# Fitting a nanobody to a Vibrio ASCH domain protein

A glutamate sits on one strand of this binding site, a negative charge beside a broad patch of aromatic and aliphatic side chains. It belongs to our target, an ASCH domain-containing protein from Vibrio.

Target sequence: MAQFDYKKITKKTKKLIRAAGAQFTVERNGRKRRGYMVMDGVEKGWRDDHLTETETATCICDIEVLQGDVLSFTKLRVEYRVVDSSPEQPNGEPIYWNVSISR

Starting nanobody (VHH): QLQLVESGGGLVQPGGSLRLSCEASGFTVKLRVMYWYRQAPGKQRELVAFIPPFDLAYYADSVKGRFTISRDNAKNTVYLQMNSLRPEDTAIYYCAKDDDATPRPSLYWGKGTPVTVSS

Here is the predicted structure of the unmutated complex.
């Protein structure tokens, strides 16, 4: 029984992600897609050698991305790799994705 | 070491108010859909309210206009303000989020806080 209008909720949530987020592109299987990603802080760290800087972030985005995808942020002039991606799905249907990224 | 700890439940008369809190640890609530469910004796758990990012709150019809879900990102806490309480609101109230630890859709639940509305 659909007590909530999940289509409307999804549209509104994705619209806000697009308005607040940075645009990226991702290519998989010859197909290029455009999405928007809101990052909740970028954490910098170091590899075990203490010479190589790493950056990680927890994010949400409006399209499905998969572990191993490379996200190209042209305006930021940076690429990140998707470490993990999980849908937010209050009705079993995804409304957006939680994503961990690194470079 | 994820935790959801609900508090603020209790005994209240019809027409009264309670404010439930759900303090999260092990993750941040800011970018998550956070849920309140309830389970009355002998009934299935039912969704009461949820709040996606950007604080767009949604409510079950039975609680619209009486309950308000909100979050405080600085305290990593989600609230449920319950006003004009009725005996049929009697239930154990659970805070929840989507469970990222399994590949299939499921919820990660707090332990619950009991609410009794009786005259």
């Amino acid at each position: 029984m659909a007590q909530f209008d999940y289509k409307k909720i999804t549209k509104k949530t994705k619209k806000l992600i697009r308005a607040a987020g940075a645009q990226f592109t991702v290519e998989r299987n010859g197909r290029k897609r455009r999405g928007y990603m809101v990052m909740d802080g970028v954490e910098k760290g170091w590899r075990d050698d203490h010479l190589t800087e790493t950056e990680t972030a927890t994010c949400i985005c409006d399209i499905e991305v998969l572990q191993g995808d490379v996200l190209s942020f042209t305006k930021l002039r940076v690429e990140y790799r998707v470490v993990d991606s999980s849908p937010e799905q209050p009705n079993g249907e995804p409304i957006y994705w939680n994503v961990s990224i690194s470079r | 070491q994820l935790q959801l700890v609900e508090s603020g439940g209790g005994l209240v008369q019809p027409g009264g108010s309670l404010r439930l809190s759900c303090e999260a640890s092990g993750f941040t609530v800011k970018l998550r859909v956070m849920y309140w469910y309830r389970q009355a004796p002998g009934k299935q758990r039912e969704l009461v309210a949820f709040i996606p990012p950007f604080d767009l709150a949604y409510y079950a019809d039975s609680v619209k206009g009486r309950f308000t879900i909100s979050r405080d990102n600085a305290k990593n806490t989600v609230y449920l303000q319950m006003n004009s309480l009725r005996p049929e609101d009697t239930a154990i109230y659970y805070c929840a989020k989507d469970d990222d630890a399994t590949p299939r859709p499921s919820l990660y639940w707090g332990k619950g806080t009991p609410v009794t509305v009786s005259s």

All structures and outcomes here come from computational predictions of the interface, and none is measured. Numbering runs sequentially along each chain rather than following an antibody scheme.

That glutamate is target Glu88, flanked by the binder's CDR1 and CDR3 loops, while CDR2 covers much of the hydrophobic patch. Each step alters the parent sequence, meaning the best binder so far, and only an improvement is carried forward.

## Step 1

Q: Is changing arginine 32 to tyrosine predicted to weaken or strengthen association with the target?

A: It weakens predicted association sharply. Arg32, in CDR1, forms a salt bridge with target Glu88 and rests against target Asn98. With tyrosine, no reliable binding pose emerges, plausibly because a neutral ring cannot replace the charge pair.

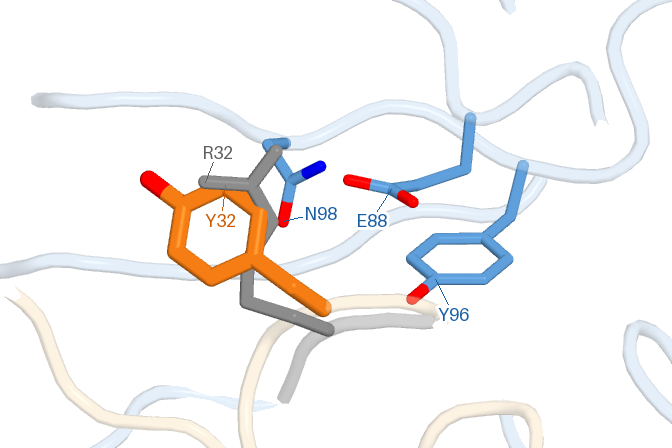
Arginine 32 (gray) to tyrosine (orange), overlaid on the parent's pose, with target Glu88, Tyr96 and Asn98 in blue. Only one of the repeated predictions is pictured each time, with dashes for its possible hydrogen bonds; some don't hold up in repeat predictions, and the text doesn't count them.

## Step 2

Q: Is a variant with threonine 28 to phenylalanine, arginine 32 to serine and tyrosine 58 to lysine predicted to bind more strongly?

A: No, it is predicted to bind far more weakly. Thr28 only grazes target Asp40, but Arg32 supplies the salt bridge and CDR2's Tyr58 covers target Phe4 and Ile9. The variant cannot be placed confidently, and no single substitution can be blamed.

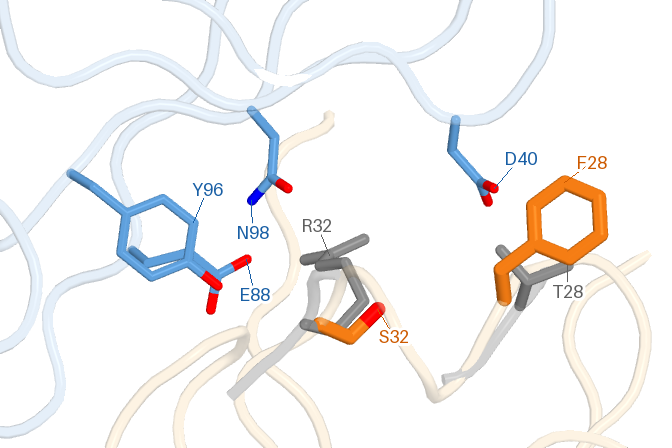
Threonine 28 to phenylalanine and arginine 32 to serine, overlaid on the parent's pose near target Asp40 and Glu88.

## Step 3

Q: Does changing phenylalanine 50 to isoleucine and phenylalanine 54 to threonine hurt or help predicted binding?

A: It hurts badly. In CDR2, Phe50 nestles among target Phe4, Tyr6, Ile9 and Pro90, while Phe54 meets target Leu16, Ile17 and Ile60. The pose becomes uncertain, perhaps because smaller side chains leave these hydrophobic surfaces poorly covered.

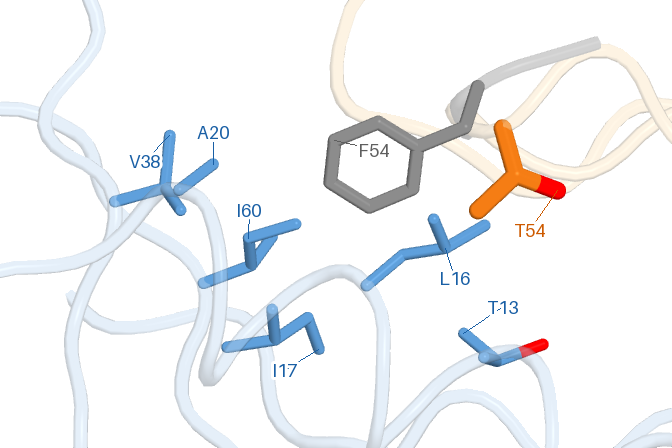
Phenylalanine 54 to threonine, overlaid on the parent's pose near target Leu16, Ile17 and Ile60.

## Step 4

Q: Does phenylalanine 54 to methionine alone weaken or strengthen the modelled association?

A: It weakens it greatly, leaving no dependable pose. Methionine is also hydrophobic, so the surface around target Leu16 and Ile17 may need the shape and rigidity of a ring.

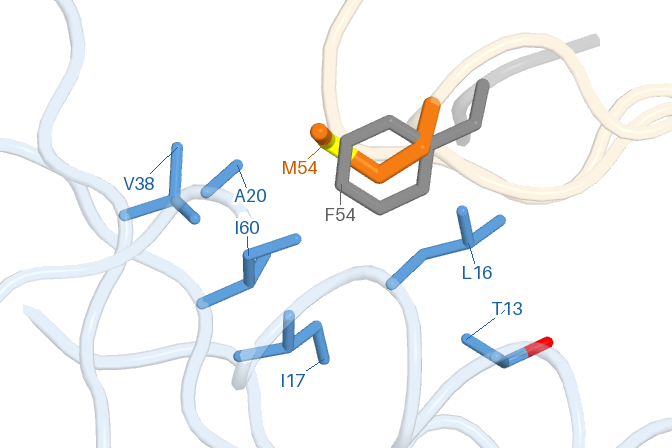
Phenylalanine 54 to methionine, with target Leu16, Ile17 and Ile60.

## Step 5

Q: Is stronger binding predicted for arginine 32 to leucine plus valine 33 to alanine?

A: No, predicted binding is much weaker. Val33 lies against target Glu88 and Tyr96 and makes backbone hydrogen bonds to both. Alanine offers less packing surface and leucine cannot form a salt bridge, though no trustworthy pose shows which matters more.

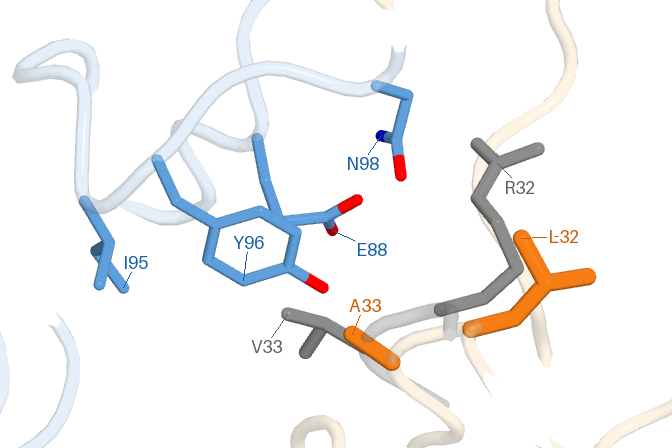
Arginine 32 to leucine and valine 33 to alanine, with target Glu88 and Tyr96.

## Step 6

Q: Do proline 53 to asparagine and phenylalanine 54 to tryptophan hurt or help computed binding?

A: They hurt severely. Pro53 sits against target Ile60 and Tyr96, whereas the variant has no convincing placement. Asparagine may be too polar here, tryptophan too large, or both.

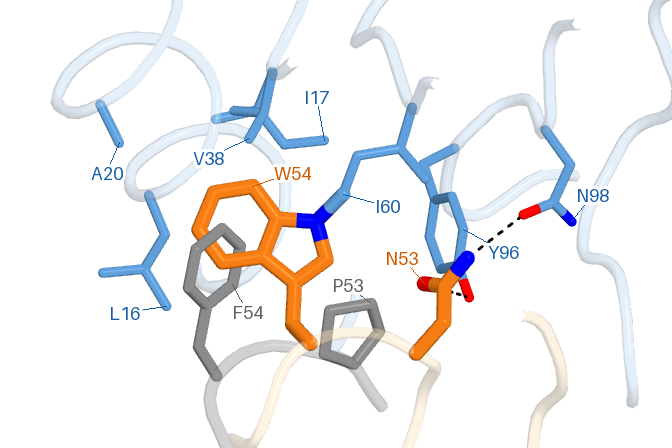
Proline 53 to asparagine and phenylalanine 54 to tryptophan, with target Leu16, Ile60 and Tyr96.

## Step 7

Q: Is tyrosine 58 to phenylalanine expected to weaken or strengthen association?

A: It weakens predicted association markedly, and the pose is unresolved. Tyr58 leans on target Phe4 and Ile9, which phenylalanine should also manage. These contacts do not explain why the hydroxyl matters.

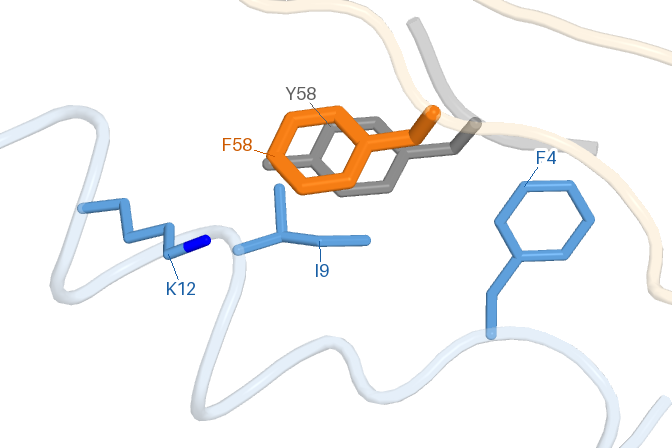
Tyrosine 58 to phenylalanine, with target Phe4, Ile9 and Lys12.

## Step 8

Q: Are leucine 31 to phenylalanine and tyrosine 58 to arginine predicted to tighten binding?

A: No, they are predicted to loosen it greatly. CDR1's Leu31 fits against target Asp40, Cys59 and Ile60. A ring might crowd that spot, and arginine brings charge to Tyr58's hydrophobic partners, but the variant's own contacts are too uncertain to read.

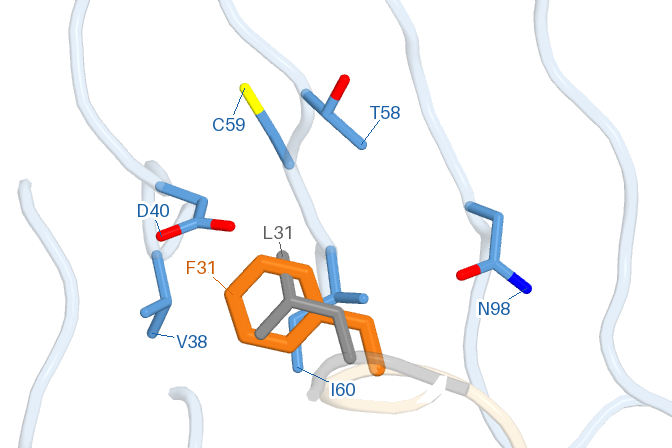
Leucine 31 to phenylalanine, with target Asp40, Cys59 and Ile60.

## Step 9

Q: Do lysine 30 to serine, leucine 31 to asparagine and arginine 32 to tyrosine hurt or help modelled binding?

A: They hurt heavily. Lys30 pairs with target Asp40, so this variant gives up both CDR1 salt bridges and the hydrophobic side chain between them. That combined loss may be why it finds no clear pose.

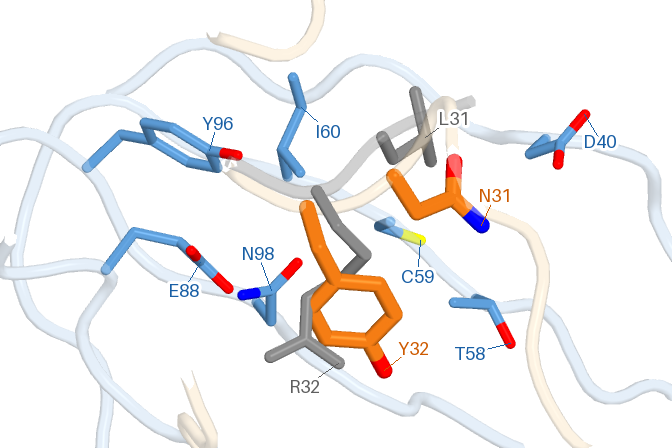
Leucine 31 to asparagine and arginine 32 to tyrosine, overlaid on the parent's pose near target Asp40, Ile60 and Glu88.

## Step 10

Q: Do proline 52 to histidine and tyrosine 59 to leucine weaken or strengthen the computed association?

A: They weaken it drastically. Pro52 only brushes target Thr13, whereas His52 hydrogen-bonds to it and also touches target Tyr96. Leu59 drops Tyr59's faint contacts with target Gln3 and Phe4.

Elsewhere, backbone hydrogen bonds vanish between Val33 and target Glu88 and between Asp61 and target Gln3, while Leu56 leaves target Leu16. The new local bond seems to come at the expense of the wider fit.

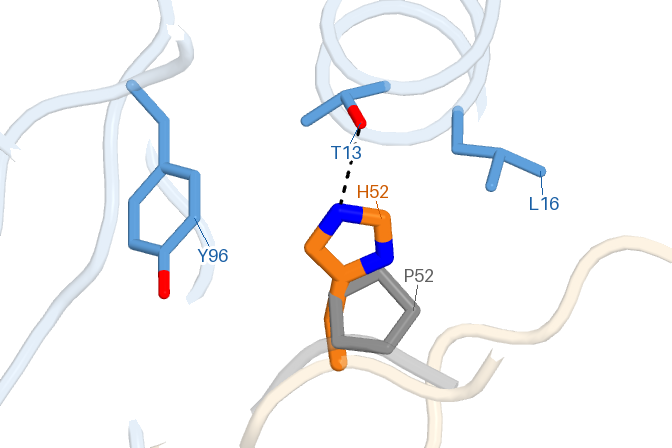
Proline 52 to histidine, with the parent overlaid on the new pose near target Thr13, Leu16 and Tyr96.

## Step 11

Q: Is a variant with proline 53 to tyrosine, phenylalanine 54 to tyrosine and aspartate 98 to threonine predicted to bind more strongly?

A: Yes, it is, and it becomes the parent sequence. Tyr53 keeps proline's contacts, reaches target Ile17 and adds a backbone hydrogen bond to target Tyr96. Tyr54 stays on target Leu16 but exchanges target Ile17 and Ile60 for packing and a hydrogen bond with target Thr13. Tyrosine plausibly suits this helix, where polar and hydrophobic residues sit together.

In CDR3, Thr98 hydrogen-bonds to target Glu88 in place of aspartate's bond to the target Gln89 backbone. Leu31 also gains target Thr58, while Leu56 loses target Leu16. This step alone cannot divide the credit.

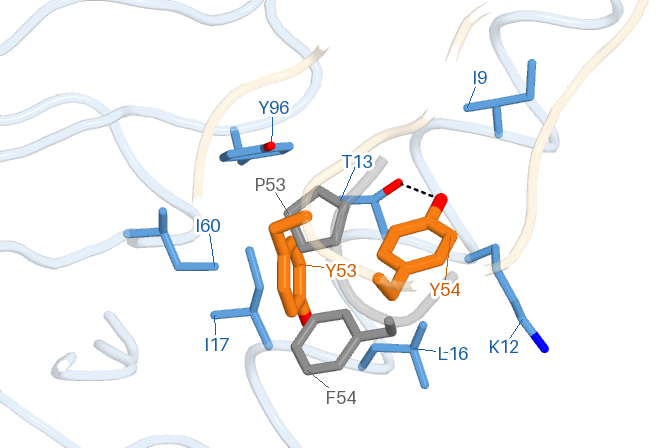
Proline 53 and phenylalanine 54 each to tyrosine, with target Thr13, Leu16, Ile17 and Tyr96.

## Step 12

Q: Do leucine 31 to asparagine, tyrosine 59 to threonine and aspartate 100 to tyrosine hurt or help predicted binding?

A: They hurt a great deal. Asn31 adds hydrogen bonds to target Asp40 and Asn98 but retains only target Ile60 from leucine's packing. Position 59 still skims target Phe4. Tyr100 trades a hydrogen bond with target Ser86 for one to the target Pro87 backbone, lying against both.

Pro52 and Ala60 gain some packing, but Val33 loses its bond to target Tyr96, and Tyr54 its bond to target Thr13. The new contacts apparently do not repay these losses.

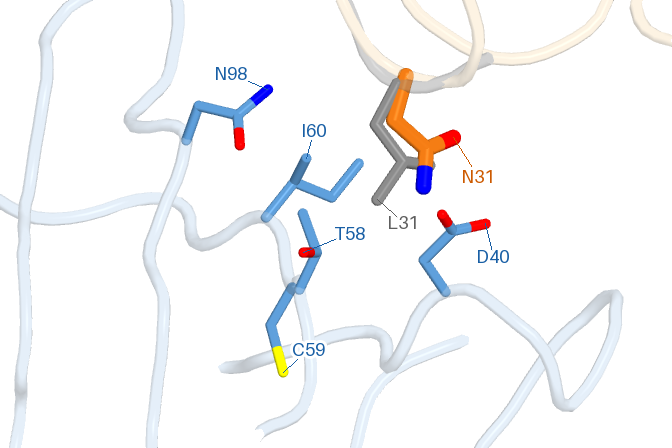
Leucine 31 to asparagine, with target Asp40, Ile60 and Asn98.

## Step 13

Q: Does threonine 98 to aspartate weaken or strengthen the modelled association?

A: It strengthens it, and Asp98 joins the parent sequence. Threonine's hydrogen bond to target Glu88 gives way to packing against target Glu88 and Gln89 and a bond to the latter's backbone. Pro105 also reaches target Gly92. This fit seems to outweigh having two negative charges close together.

Because aspartate is the starting residue, the gain in step 11 can now be assigned to the two tyrosines as a pair.

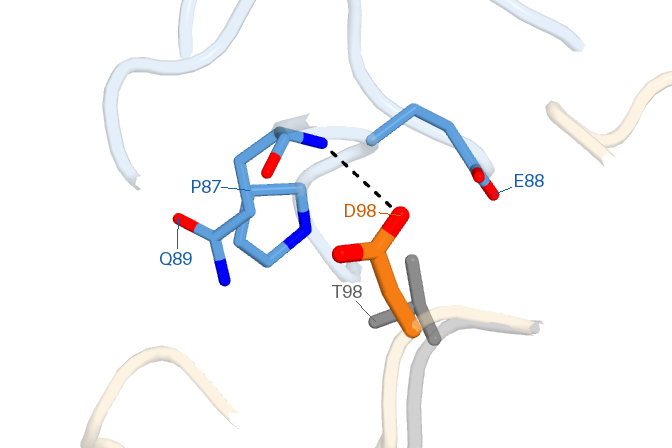
Threonine 98 to aspartate, with target Pro87, Glu88 and Gln89.

## Step 14

Q: Is stronger binding expected from tyrosine 53 to leucine plus tyrosine 58 to arginine?

A: No, far weaker binding is expected, with no credible pose. The variant loses one ring spanning target Ile17, Ile60 and Tyr96, and another covering target Phe4 and Ile9. Either loss could be responsible.

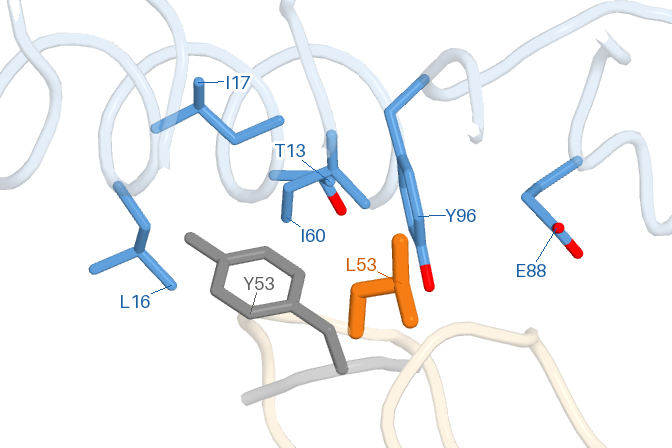
Tyrosine 53 to leucine, overlaid on the parent's pose near target Ile17, Ile60 and Tyr96.

## Step 15

Q: Do arginine 32 to tyrosine, tyrosine 54 to leucine and proline 105 to threonine hurt or help computed binding?

A: They hurt sharply, leaving the binder's placement in doubt. In the parent, Arg32 pairs with target Glu88, Tyr54 bonds to target Thr13, and Pro105 touches target Gln89 and Gly92. Step 1 suggests that replacing the arginine could be enough.

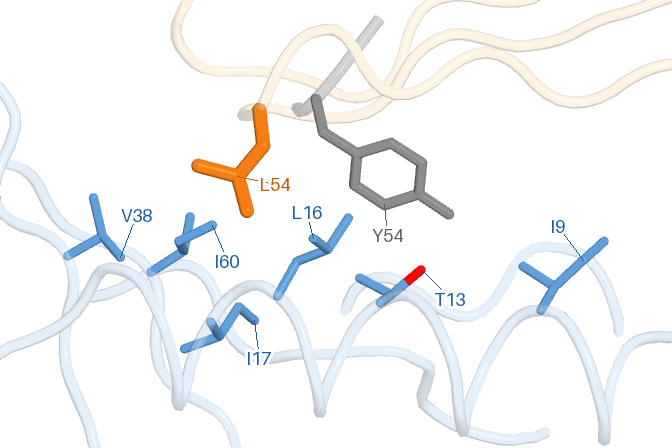
Tyrosine 54 to leucine, with target Thr13, Leu16 and Ile17.

## Step 16

Q: Do valine 29 to isoleucine and threonine 102 to alanine weaken or strengthen the predicted association?

A: They strengthen it, and both enter the parent sequence. Neither position 29 in CDR1 nor 102 in CDR3 touches the target consistently, before or after, and Pro105 loses target Gly92. The contacts do not explain the gain, though an effect on loop shape is possible.

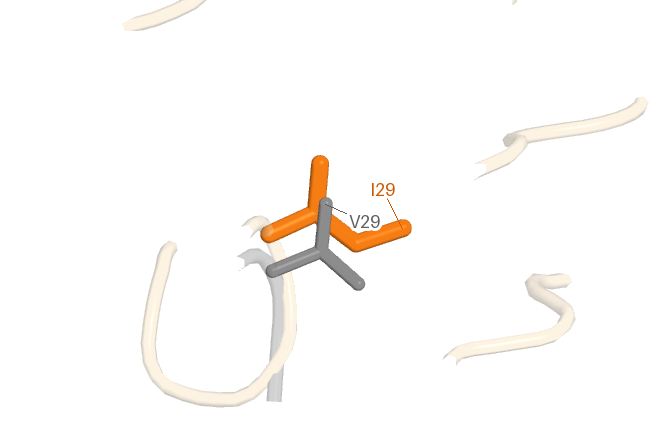
Valine 29 to isoleucine, with no target residue close enough to draw.

## Step 17

Q: Are arginine 32 to tyrosine, proline 52 to serine and tyrosine 54 to arginine predicted to improve binding?

A: No, predicted binding falls steeply. Besides the salt-bridging arginine, the variant gives up Pro52, now resting on target Ile95, and the ring against target Thr13 and Leu16. Without a settled pose, its new contacts are unknown.

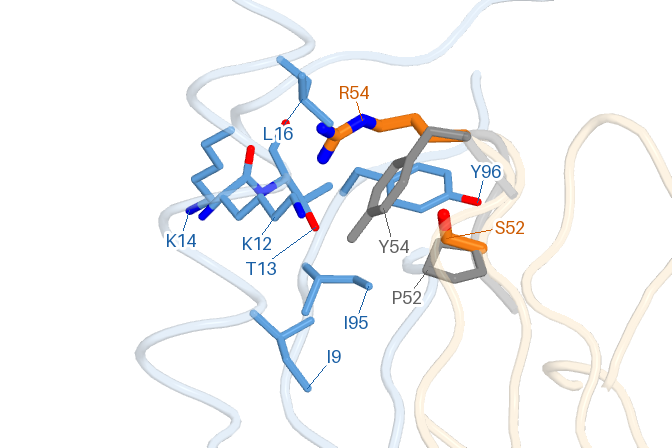
Proline 52 to serine and tyrosine 54 to arginine, overlaid on the parent's pose near target Thr13, Leu16 and Ile95.

## Step 18

Q: Do valine 33 to aspartate, proline 52 to valine and tyrosine 53 to alanine hurt or help modelled binding?

A: They hurt severely, and no firm pose results. The parent's three residues gather around target Ile95 and Tyr96. Aspartate at 33 may repel target Glu88, while alanine probably leaves a gap where Tyr53 sits.

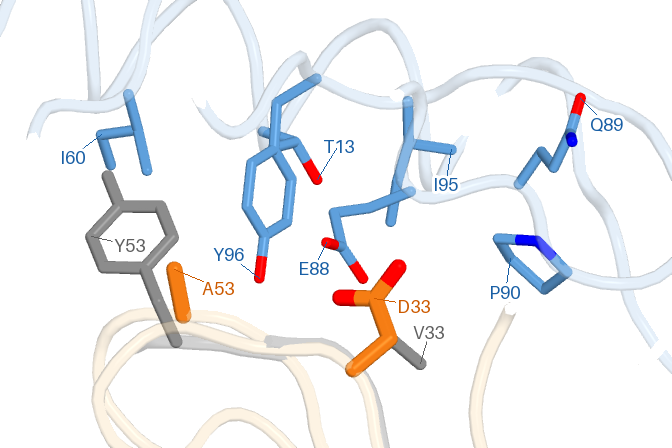
Valine 33 to aspartate and tyrosine 53 to alanine, overlaid on the parent's pose near target Ile60, Glu88 and Tyr96.

## Step 19

Q: Does aspartate 98 to glycine weaken or strengthen the computed association?

A: It weakens it. Glycine removes the like charge near target Glu88, but also the packing and hydrogen bond with target Gln89. Arg32 gains target Asn98, while Pro52 loses target Ile95. As with threonine, relieving the repulsion seems worth less than holding target Gln89.

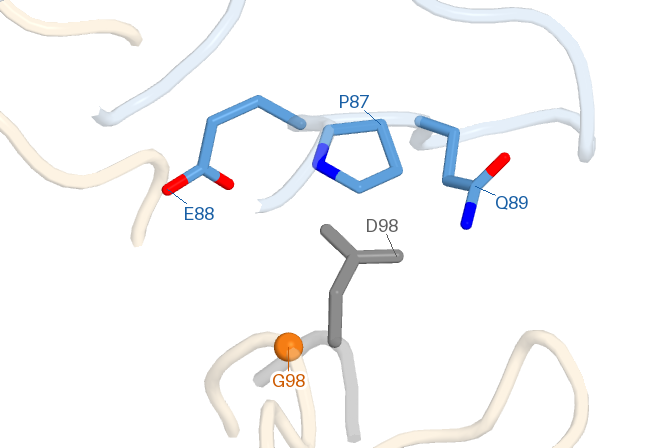
Aspartate 98 to glycine, with target Pro87, Glu88 and Gln89.

## What this target wants

The best design comes from step 16 and is predicted to bind far better than the start. It carries valine 29 to isoleucine, proline 53 to tyrosine, phenylalanine 54 to tyrosine and threonine 102 to alanine.

Final sequence: QLQLVESGGGLVQPGGSLRLSCEASGFTIKLRVMYWYRQAPGKQRELVAFIPYYDLAYYADSVKGRFTISRDNAKNTVYLQMNSLRPEDTAIYYCAKDDDAAPRPSLYWGKGTPVTVSS

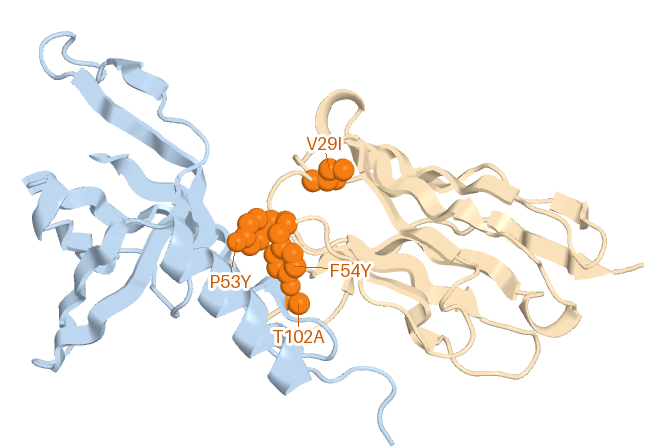
The final complex, with the target pale blue, the binder pale orange and side chains that differ from the start as orange spheres.

In CDR1, the predictions favor positive charges alternating with compact hydrophobic residues. Lys30 and Arg32 pair with target Asp40 and Glu88, while Leu31 and Val33 fit against the target's strands and make backbone hydrogen bonds. Only Arg32 is tested alone.

In CDR2, they favor aromatic rings: Phe50 and Tyr58 over target Phe4 and Ile9, Tyr53 across target Ile17, Ile60 and Tyr96, and Tyr54 against target Thr13 and Leu16. In CDR3, they favor Asp98 bonding to the target Gln89 backbone, despite the nearby glutamate.

The predictions argue against removing the charge at binder position 32, the ring at 54 or even the hydroxyl at 58. They also disfavor variants that add a local hydrogen bond while shedding established contacts across the interface.